# A minibinder against a Bacteroidota ester cyclase

The target was an ester cyclase from Bacteroidota, and the site was a patch of helices and loops that mixed hydrophobic and charged side chains.

Target sequence: MDIASLNKTVVKRFNSAFMEKADLKVLPEIVADDFINHTAAKMVSSDVAGLIRFIEILHGGFSEIKVDIHEMIAEGDLVATRKTIHAVHTGMIFGHAPTGKAVTFSVMDFVKLRGGKYIAHWGQNNVMEVIGQL

Starting minibinder, 91 residues: SFEEAFEEQKEEGVEFLESLTPEEFESPEGRRAVEDVLLYLLMKLEKYVEDNPDSEDEEEQEELLDRLMEELKDFVEEEYEERLREARRRR

Predicted starting complex, target first:
Amino acid sequence: MDIASLNKTVVKRFNSAFMEKADLKVLPEIVADDFINHTAAKMVSSDVAGLIRFIEILHGGFSEIKVDIHEMIAEGDLVATRKTIHAVHTGMIFGHAPTGKAVTFSVMDFVKLRGGKYIAHWGQNNVMEVIGQL
Amino acid sequence: SFEEAFEEQKEEGVEFLESLTPEEFESPEGRRAVEDVLLYLLMKLEKYVEDNPDSEDEEEQEELLDRLMEELKDFVEEEYEERLREARRRR
């Protein structure tokens, strides 16, 4: 199995264990100590603490979280993903009381890996826009 | 405009605080919710400024954003503390 295929497997695991299930125990296995999210908002830590903050907020406001990966392209140490995240608004998020609505977030991101672990992330998504419409 | 965007975040912050009960104001869960809402408002302000640059000088834009974010943070925190004090007085 080439390195691109191994890296895709790590990205799939990030989405299934961390994004869908909020399993924080996976982070030391697939996120490097020197990881940087280069597109983190100014007030959010760019390291693993920022990942944890965001997943706790997301899972606090939403349930039934499911990630559909539409495209995943790997070359060398980079993996690009286009995905949607499906969820139900069942908890308080950013001042919005639960509505029970189904929502869909669109995400495009790149990650760089070293030795099977994330070292960099760049992304664009519509999470804030979707939440603002609740 | 930046002023309009800034005022919109302040108004949303006040609306959120007005939605809390006295019990919520005094709870750790309420404090966390206020912190989360403040983060959201700051992120929205940051995105607005990034999407609508009005200066060719990137340092001026960054200094303006930093100032507006600090002012918004101070505003929301003071509003929260004032309402918390009022809730405690009425108990």
């Amino acid at each position: 199995m080439d390195i691109a295929s191994l890296n895709k497997t790590v990205v799939k695991r990030f989405n299934s264990a961390f994004m869908e299930k909020a399993d924080l125990k996976v982070l030391p296995e697939i996120v490097a100590d020197d990881f940087i999210n280069h597109t983190a908002a100014k007030m959010v830590s760019s390291d693993v603490a920022g990942l944890i903050r965001f997943i706790e907020i997301l899972h606090g406001g939403f349930s039934e979280i499911k990630v559909d990966i539409h495209e995943m392209i790997a070359e060398g140490d980079l993996v690009a993903t286009r995905k949607t995240i499906h969820a139900v608004h069942t908890g308080m998020i950013f001042g919005h009381a639960p509505t029970g609505k189904a929502v869909t977030f669109s995400v495009m991101d790149f990650v760089k890996l070293r030795g099977g672990k994330y070292i960099a992330h760049w992304g664009q998504n519509n999470v804030m826009e979707v939440i603002g419409q609740l | 405009s930046f002023e309009e965007a800034f005022e919109e975040q302040k108004e949303e912050g006040v609306e959120f605080l007005e939605s809390l009960t006295p019990e919520e104001f005094e709870s750790p869960e309420g404090r966390r919710a206020v912190e989360d809402v403040l983060l959201y408002l700051l992120m929205k302000l940051e995105k607005y400024v990034e999407d609508n640059p009005d200066s060719e000088d990137e340092e001026e834009q960054e200094e303006l954003l930093d100032r507006l974010m600090e002012e918004l943070k101070d505003f929301v925190e003071e509003e929260y503390e004032e309402r918390l004090r009022e809730a405690r007085r009425r108990r």

The binder's third helix lay against target Phe94, Met128 and the loop from Ala41 to Val44, while its fourth helix met target Lys42. Every structure here, and every gain, loss or tie, was computed rather than measured.

## The third helix and its polar contacts

With D36Y and E46Q in place, the binder was predicted to fall far short of the starting design. Binder Asp36 had formed a salt bridge with target Arg53, and binder Glu46 had hydrogen-bonded to the backbone of target Lys42. The mutant could not be placed reliably on the target, perhaps because two carboxylates had gone at once.

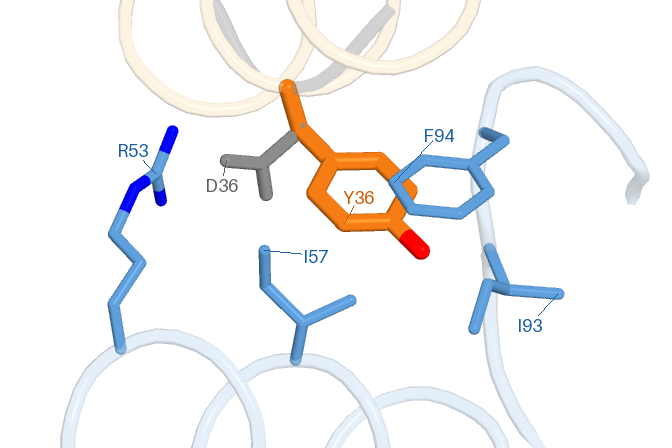
D36Y, overlaid on the earlier pose near target Arg53, Ile57 and Phe94, with the old side chain gray, the new one orange and target residues blue. Here and below, any dashes link polar atoms that lie close in one sampled model; the text counts only contacts that most of the models share.

The K44Y and E46W mutant was expected to associate far less readily than the starting design. Binder Lys44 had only grazed target Met128, whereas Glu46 had fitted against target Ala41 and Lys42. No dependable pose emerged. An indole cannot accept hydrogen bonds as a carboxylate does, though the tyrosine may also have contributed.

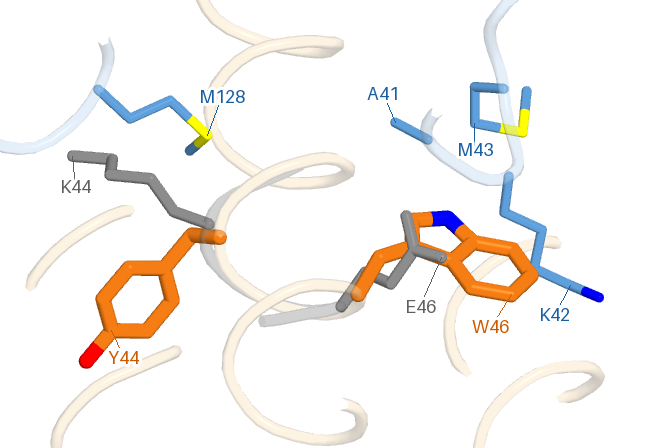
E46W and K44Y, overlaid on the earlier pose near target Ala41, Lys42, Met43 and Met128.

The computed verdict on D36G with E62T was strongly destabilizing for binding. These substitutions removed the acids paired with target Arg53 and Lys42, respectively, and left the binding mode uncertain. Glycine may also have loosened the third helix and given up packing against target Ile57 and Phe94.

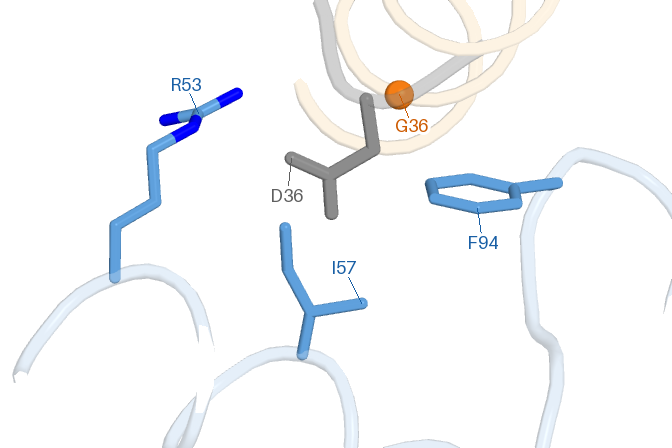
D36G beside target Arg53, Ile57 and Phe94.

## Around target Phe94 and Arg53

The pair F2L and V37K outperformed the starting design in the predictions and became the current lead. Binder Val37 had simply rested on target Phe94; lysine kept that contact and added a hydrogen bond to its backbone. A long aliphatic stem ending in a donor plausibly suited this loop. Position 2, in the first helix, made no lasting target contact with either side chain, but an indirect contribution could not be excluded.

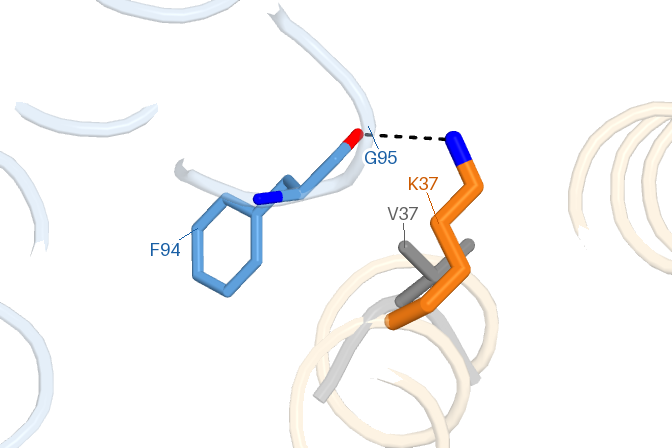
V37K beside target Phe94 and Gly95.

With R32D and K44L added, the modelled binder underperformed the current lead. Binder Arg32 had bridged to target Glu56, despite lying near the positive target Arg53, and the shorter aspartate engaged neither. Leu44 leaned on target Met128 as lysine had, and binder Tyr40 picked up target Ile131. The lost salt bridge may have outweighed that extra packing.

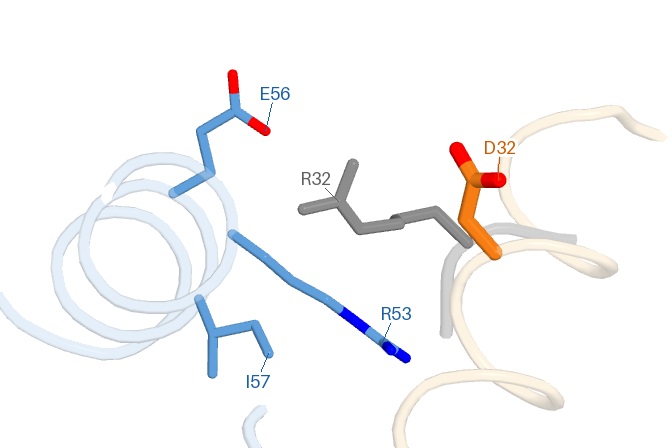
R32D beside target Arg53, Glu56 and Ile57.

The F16N and L39E mutant was predicted to associate much less readily than the current lead. In the first helix, Phe16 had covered target Gly95, which asparagine hardly reached. Binder position 39 traded packing against target Val44 for a salt bridge to target Arg53. Meanwhile, binder Arg32 lost target Glu56 and binder Asp36 lost target Ile57. One new ion pair apparently could not repay those losses.

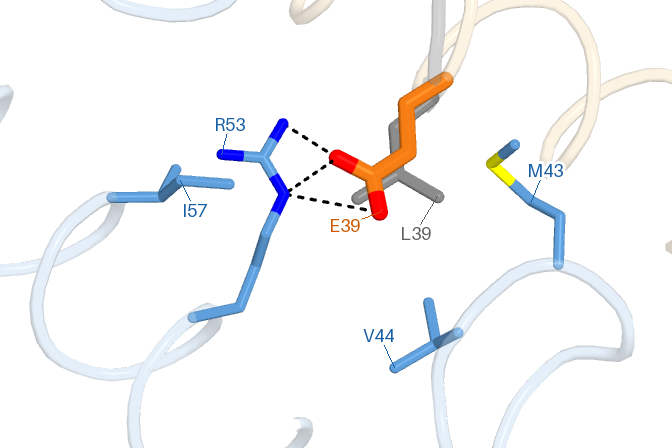
L39E among target Met43, Val44, Arg53 and Ile57.

## Between target Met128 and Lys42

M43W with L65D was computed to destabilize binding. In the third helix, tryptophan kept methionine's contact with target Met128 and extended to Glu129; in the fourth, Asp65 still touched target Lys42, as leucine had. However, binder Lys44, Glu46 and Met69 lost their packing on target Met128, Ala41 and Lys42, respectively, suggesting that the pair disturbed the surrounding fit.

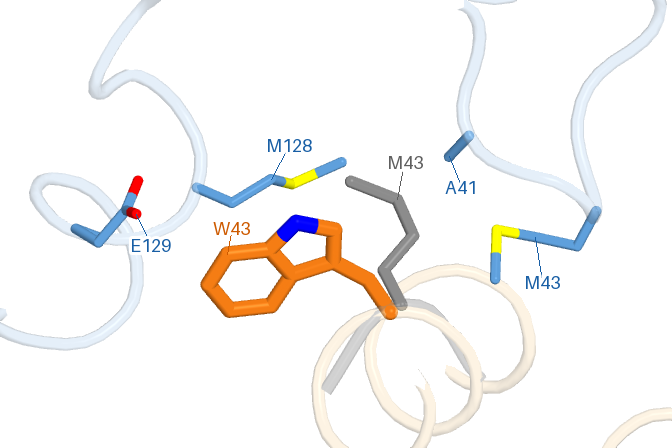
M43W among target Ala41, Met43, Met128 and Glu129.

Set against the current lead, M43W with D66Y underperformed in the predictions. Tryptophan again reached target Glu129, and binder Lys44 again left target Met128. Tyr66 gave up aspartate's salt bridge to target Lys42 and found no replacement. The repeated pattern cast suspicion on the bulky indole, although it was never tested alone.

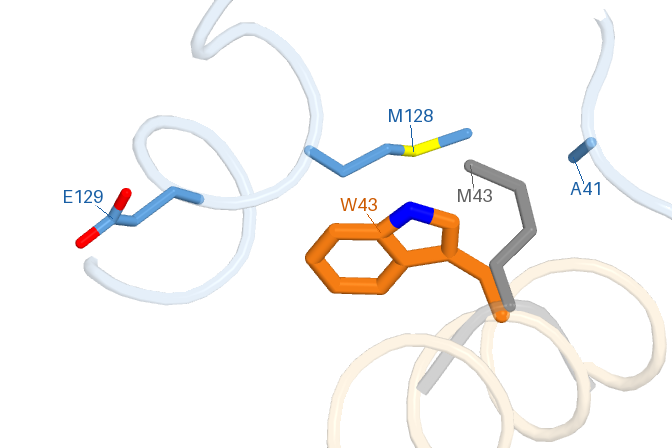
M43W beside target Ala41, Met128 and Glu129.

With M43K and K44F in place, the binder was expected to bind far more weakly than the current lead. Both new side chains touched target Met128, and Lys43 also reached target Ala41. Binder Phe16 gained target Phe94, and binder Tyr40 hydrogen-bonded to the backbone of target Met128. These contacts did not explain the drop; the cost of putting a charge against a greasy surface might.

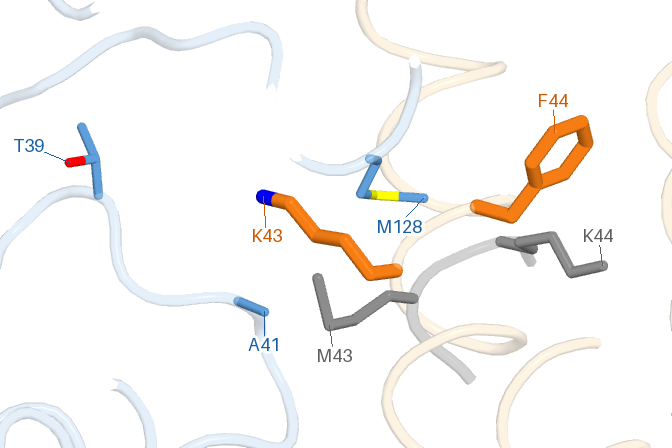
M43K and K44F near target Thr39, Ala41 and Met128.

## The patch from target Met92 to Gly132

The A33D and Y40W mutant was predicted to associate more readily than the current lead, and both substitutions were carried forward. Binder Tyr40 had spanned target Phe94 and Met128; tryptophan held both and added Ile131 and Gly132. Binder Asp33 met target Met92, where alanine had made no lasting contact. Binder Lys37 stopped packing on target Phe94 but retained its hydrogen bond. The larger ring probably covered this hydrophobic patch better, though either substitution could have supplied the gain.

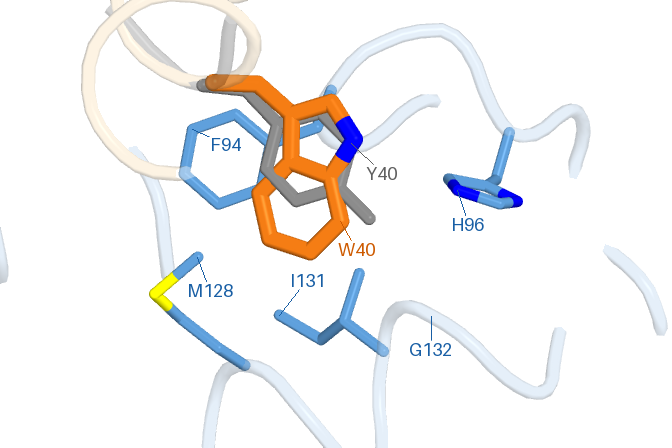
Y40W among target Phe94, His96, Met128, Ile131 and Gly132.

## Along the binder's third and fourth helices

E35R with D66M came out neutral for predicted binding and was not kept. Binder Glu35 had only brushed target Arg53, and arginine put a like charge nearby. Met66 replaced the salt bridge to target Lys42 with packing. That bridge seemed dispensable here, possibly because methionine could still lie against the lysine's stem.

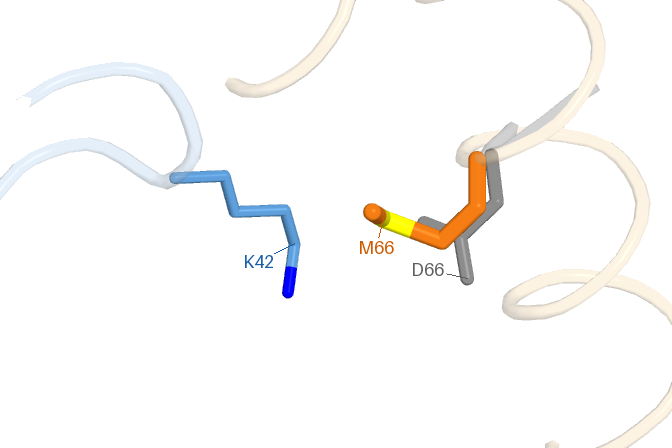
D66M beside target Lys42.

The pair M43F and K44I fell far behind the current lead in the calculations. Binder Met43 had touched target Ala41, Phe94 and Met128; phenylalanine exchanged Phe94 for Val44. Binder Ile44, like lysine, scarcely met target Met128. The modest contact changes left the size of the loss unexplained, though a rigid ring might fit poorly and isoleucine is less suited to a helix.

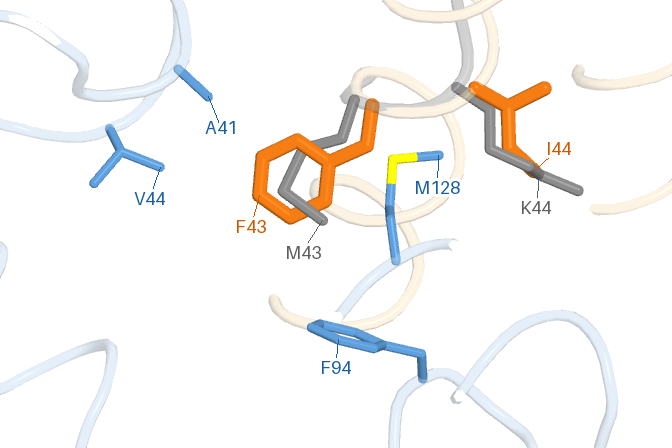
M43F and K44I near target Ala41, Val44, Phe94 and Met128.

With W40M and D66Q in place, the binder was predicted to underperform the current lead by a wide margin. Gone were the indole spanning target Phe94, Met128, Ile131 and Gly132 and an acid facing target Lys42, and no trustworthy pose remained. Since Asp66 had been replaced before without evident cost, the missing ring was the likelier cause.

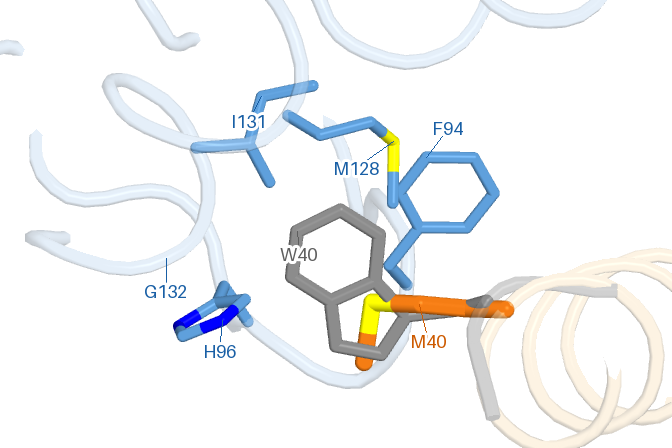
W40M among target Phe94, His96, Met128, Ile131 and Gly132.

The L39K and K73Y mutant was expected to associate far less readily than the current lead. Binder Lys39 abandoned leucine's packing on target Val44 and brought positive charge near target Arg53. Binder Tyr73 lost lysine's faint contact with target Met43, and binder Leu65 came away from target Lys42. Both charges had now fared poorly at position 39, each alongside another substitution, suggesting a preference for a hydrophobic residue.

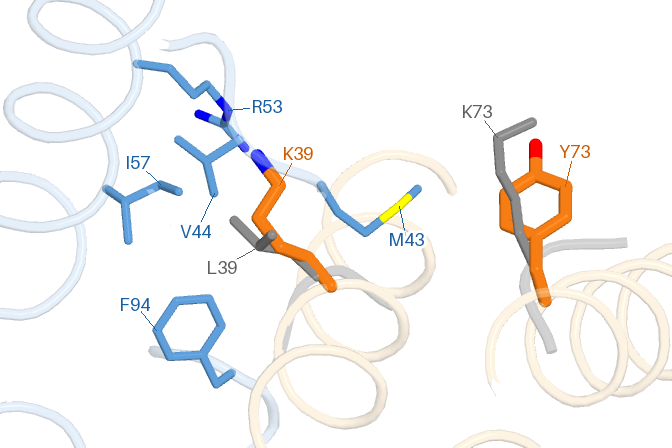
L39K and K73Y near target Met43, Val44, Arg53, Ile57 and Phe94.

K37G with K44G was modelled as strongly destabilizing for binding. Gly37 lost the hydrogen bond to the backbone of target Phe94, while position 44 stayed marginal against target Met128. Binder Leu39 gained target Met43, but two glycines probably also weakened the helix that carried most of the interface.

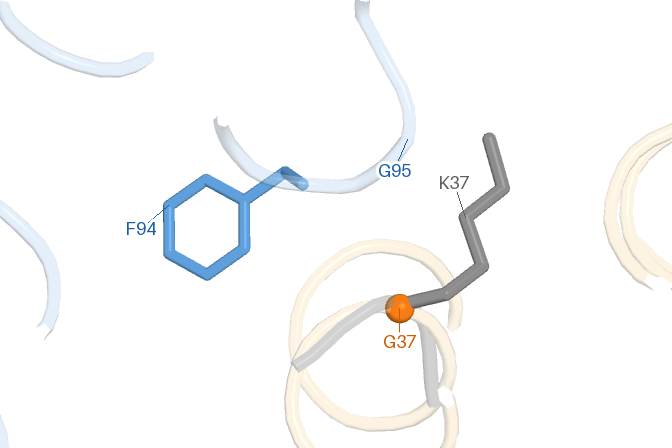
K37G beside target Phe94 and Gly95.

Set against the current lead, D36N with E82R matched it in the predictions, so the lead stood. Binder Asn36 lost the salt bridge to target Arg53 but stayed against Ile57 and Phe94, while binder Leu39 gained contact with that arginine. Position 82, in the fourth helix, had no persistent target contact either way. Alongside the tyrosine and glycine mutants, this suggested that size and packing mattered more than charge at position 36.

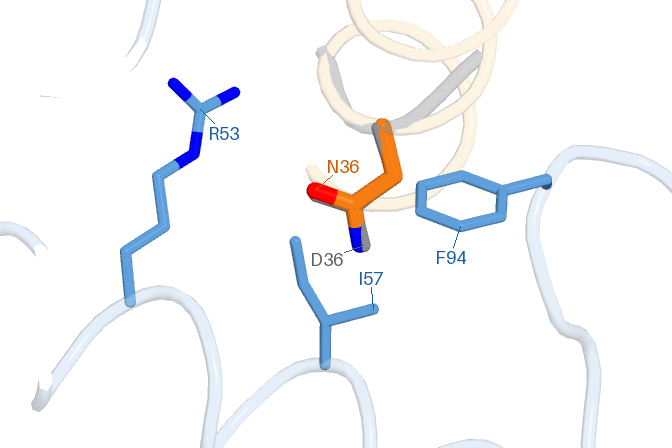
D36N beside target Arg53, Ile57 and Phe94.

## The whole interface

The best design carried F2L, A33D, V37K and Y40W, and was predicted to bind far better than the starting design, with a confidently modelled interface.

Final sequence: SLEEAFEEQKEEGVEFLESLTPEEFESPEGRRDVEDKLLWLLMKLEKYVEDNPDSEDEEEQEELLDRLMEELKDFVEEEYEERLREARRRR

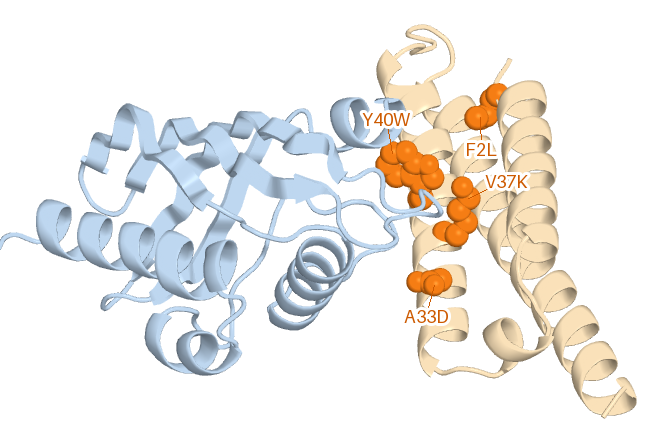
The final complex, with the target pale blue, the binder pale orange and the side chains that differ from the start as orange spheres.

The predictions favored a third helix with a broad aromatic at position 40, spanning target Phe94 and Met128, and a long hydrogen-bond donor at 37 for the backbone of target Phe94. Around these they favored leucine at 39 against target Val44, flexible methionine at 43, and compact aspartate or asparagine at 36. Binder Phe16 covered target Gly95, binder Lys47 paired with target Glu129, and binder Glu46, Glu62, Leu65, Asp66 and Met69 surrounded target Lys42 with acids and aliphatic packing, with methionine apparently tolerated at 66.

Because the substitutions came in pairs, these preferences remained inferences. With that caution, the predictions argued against charge at binder positions 39 and 43, aromatic rings at 36, 43 and 46, losing the ring at 40, and glycine in the third helix.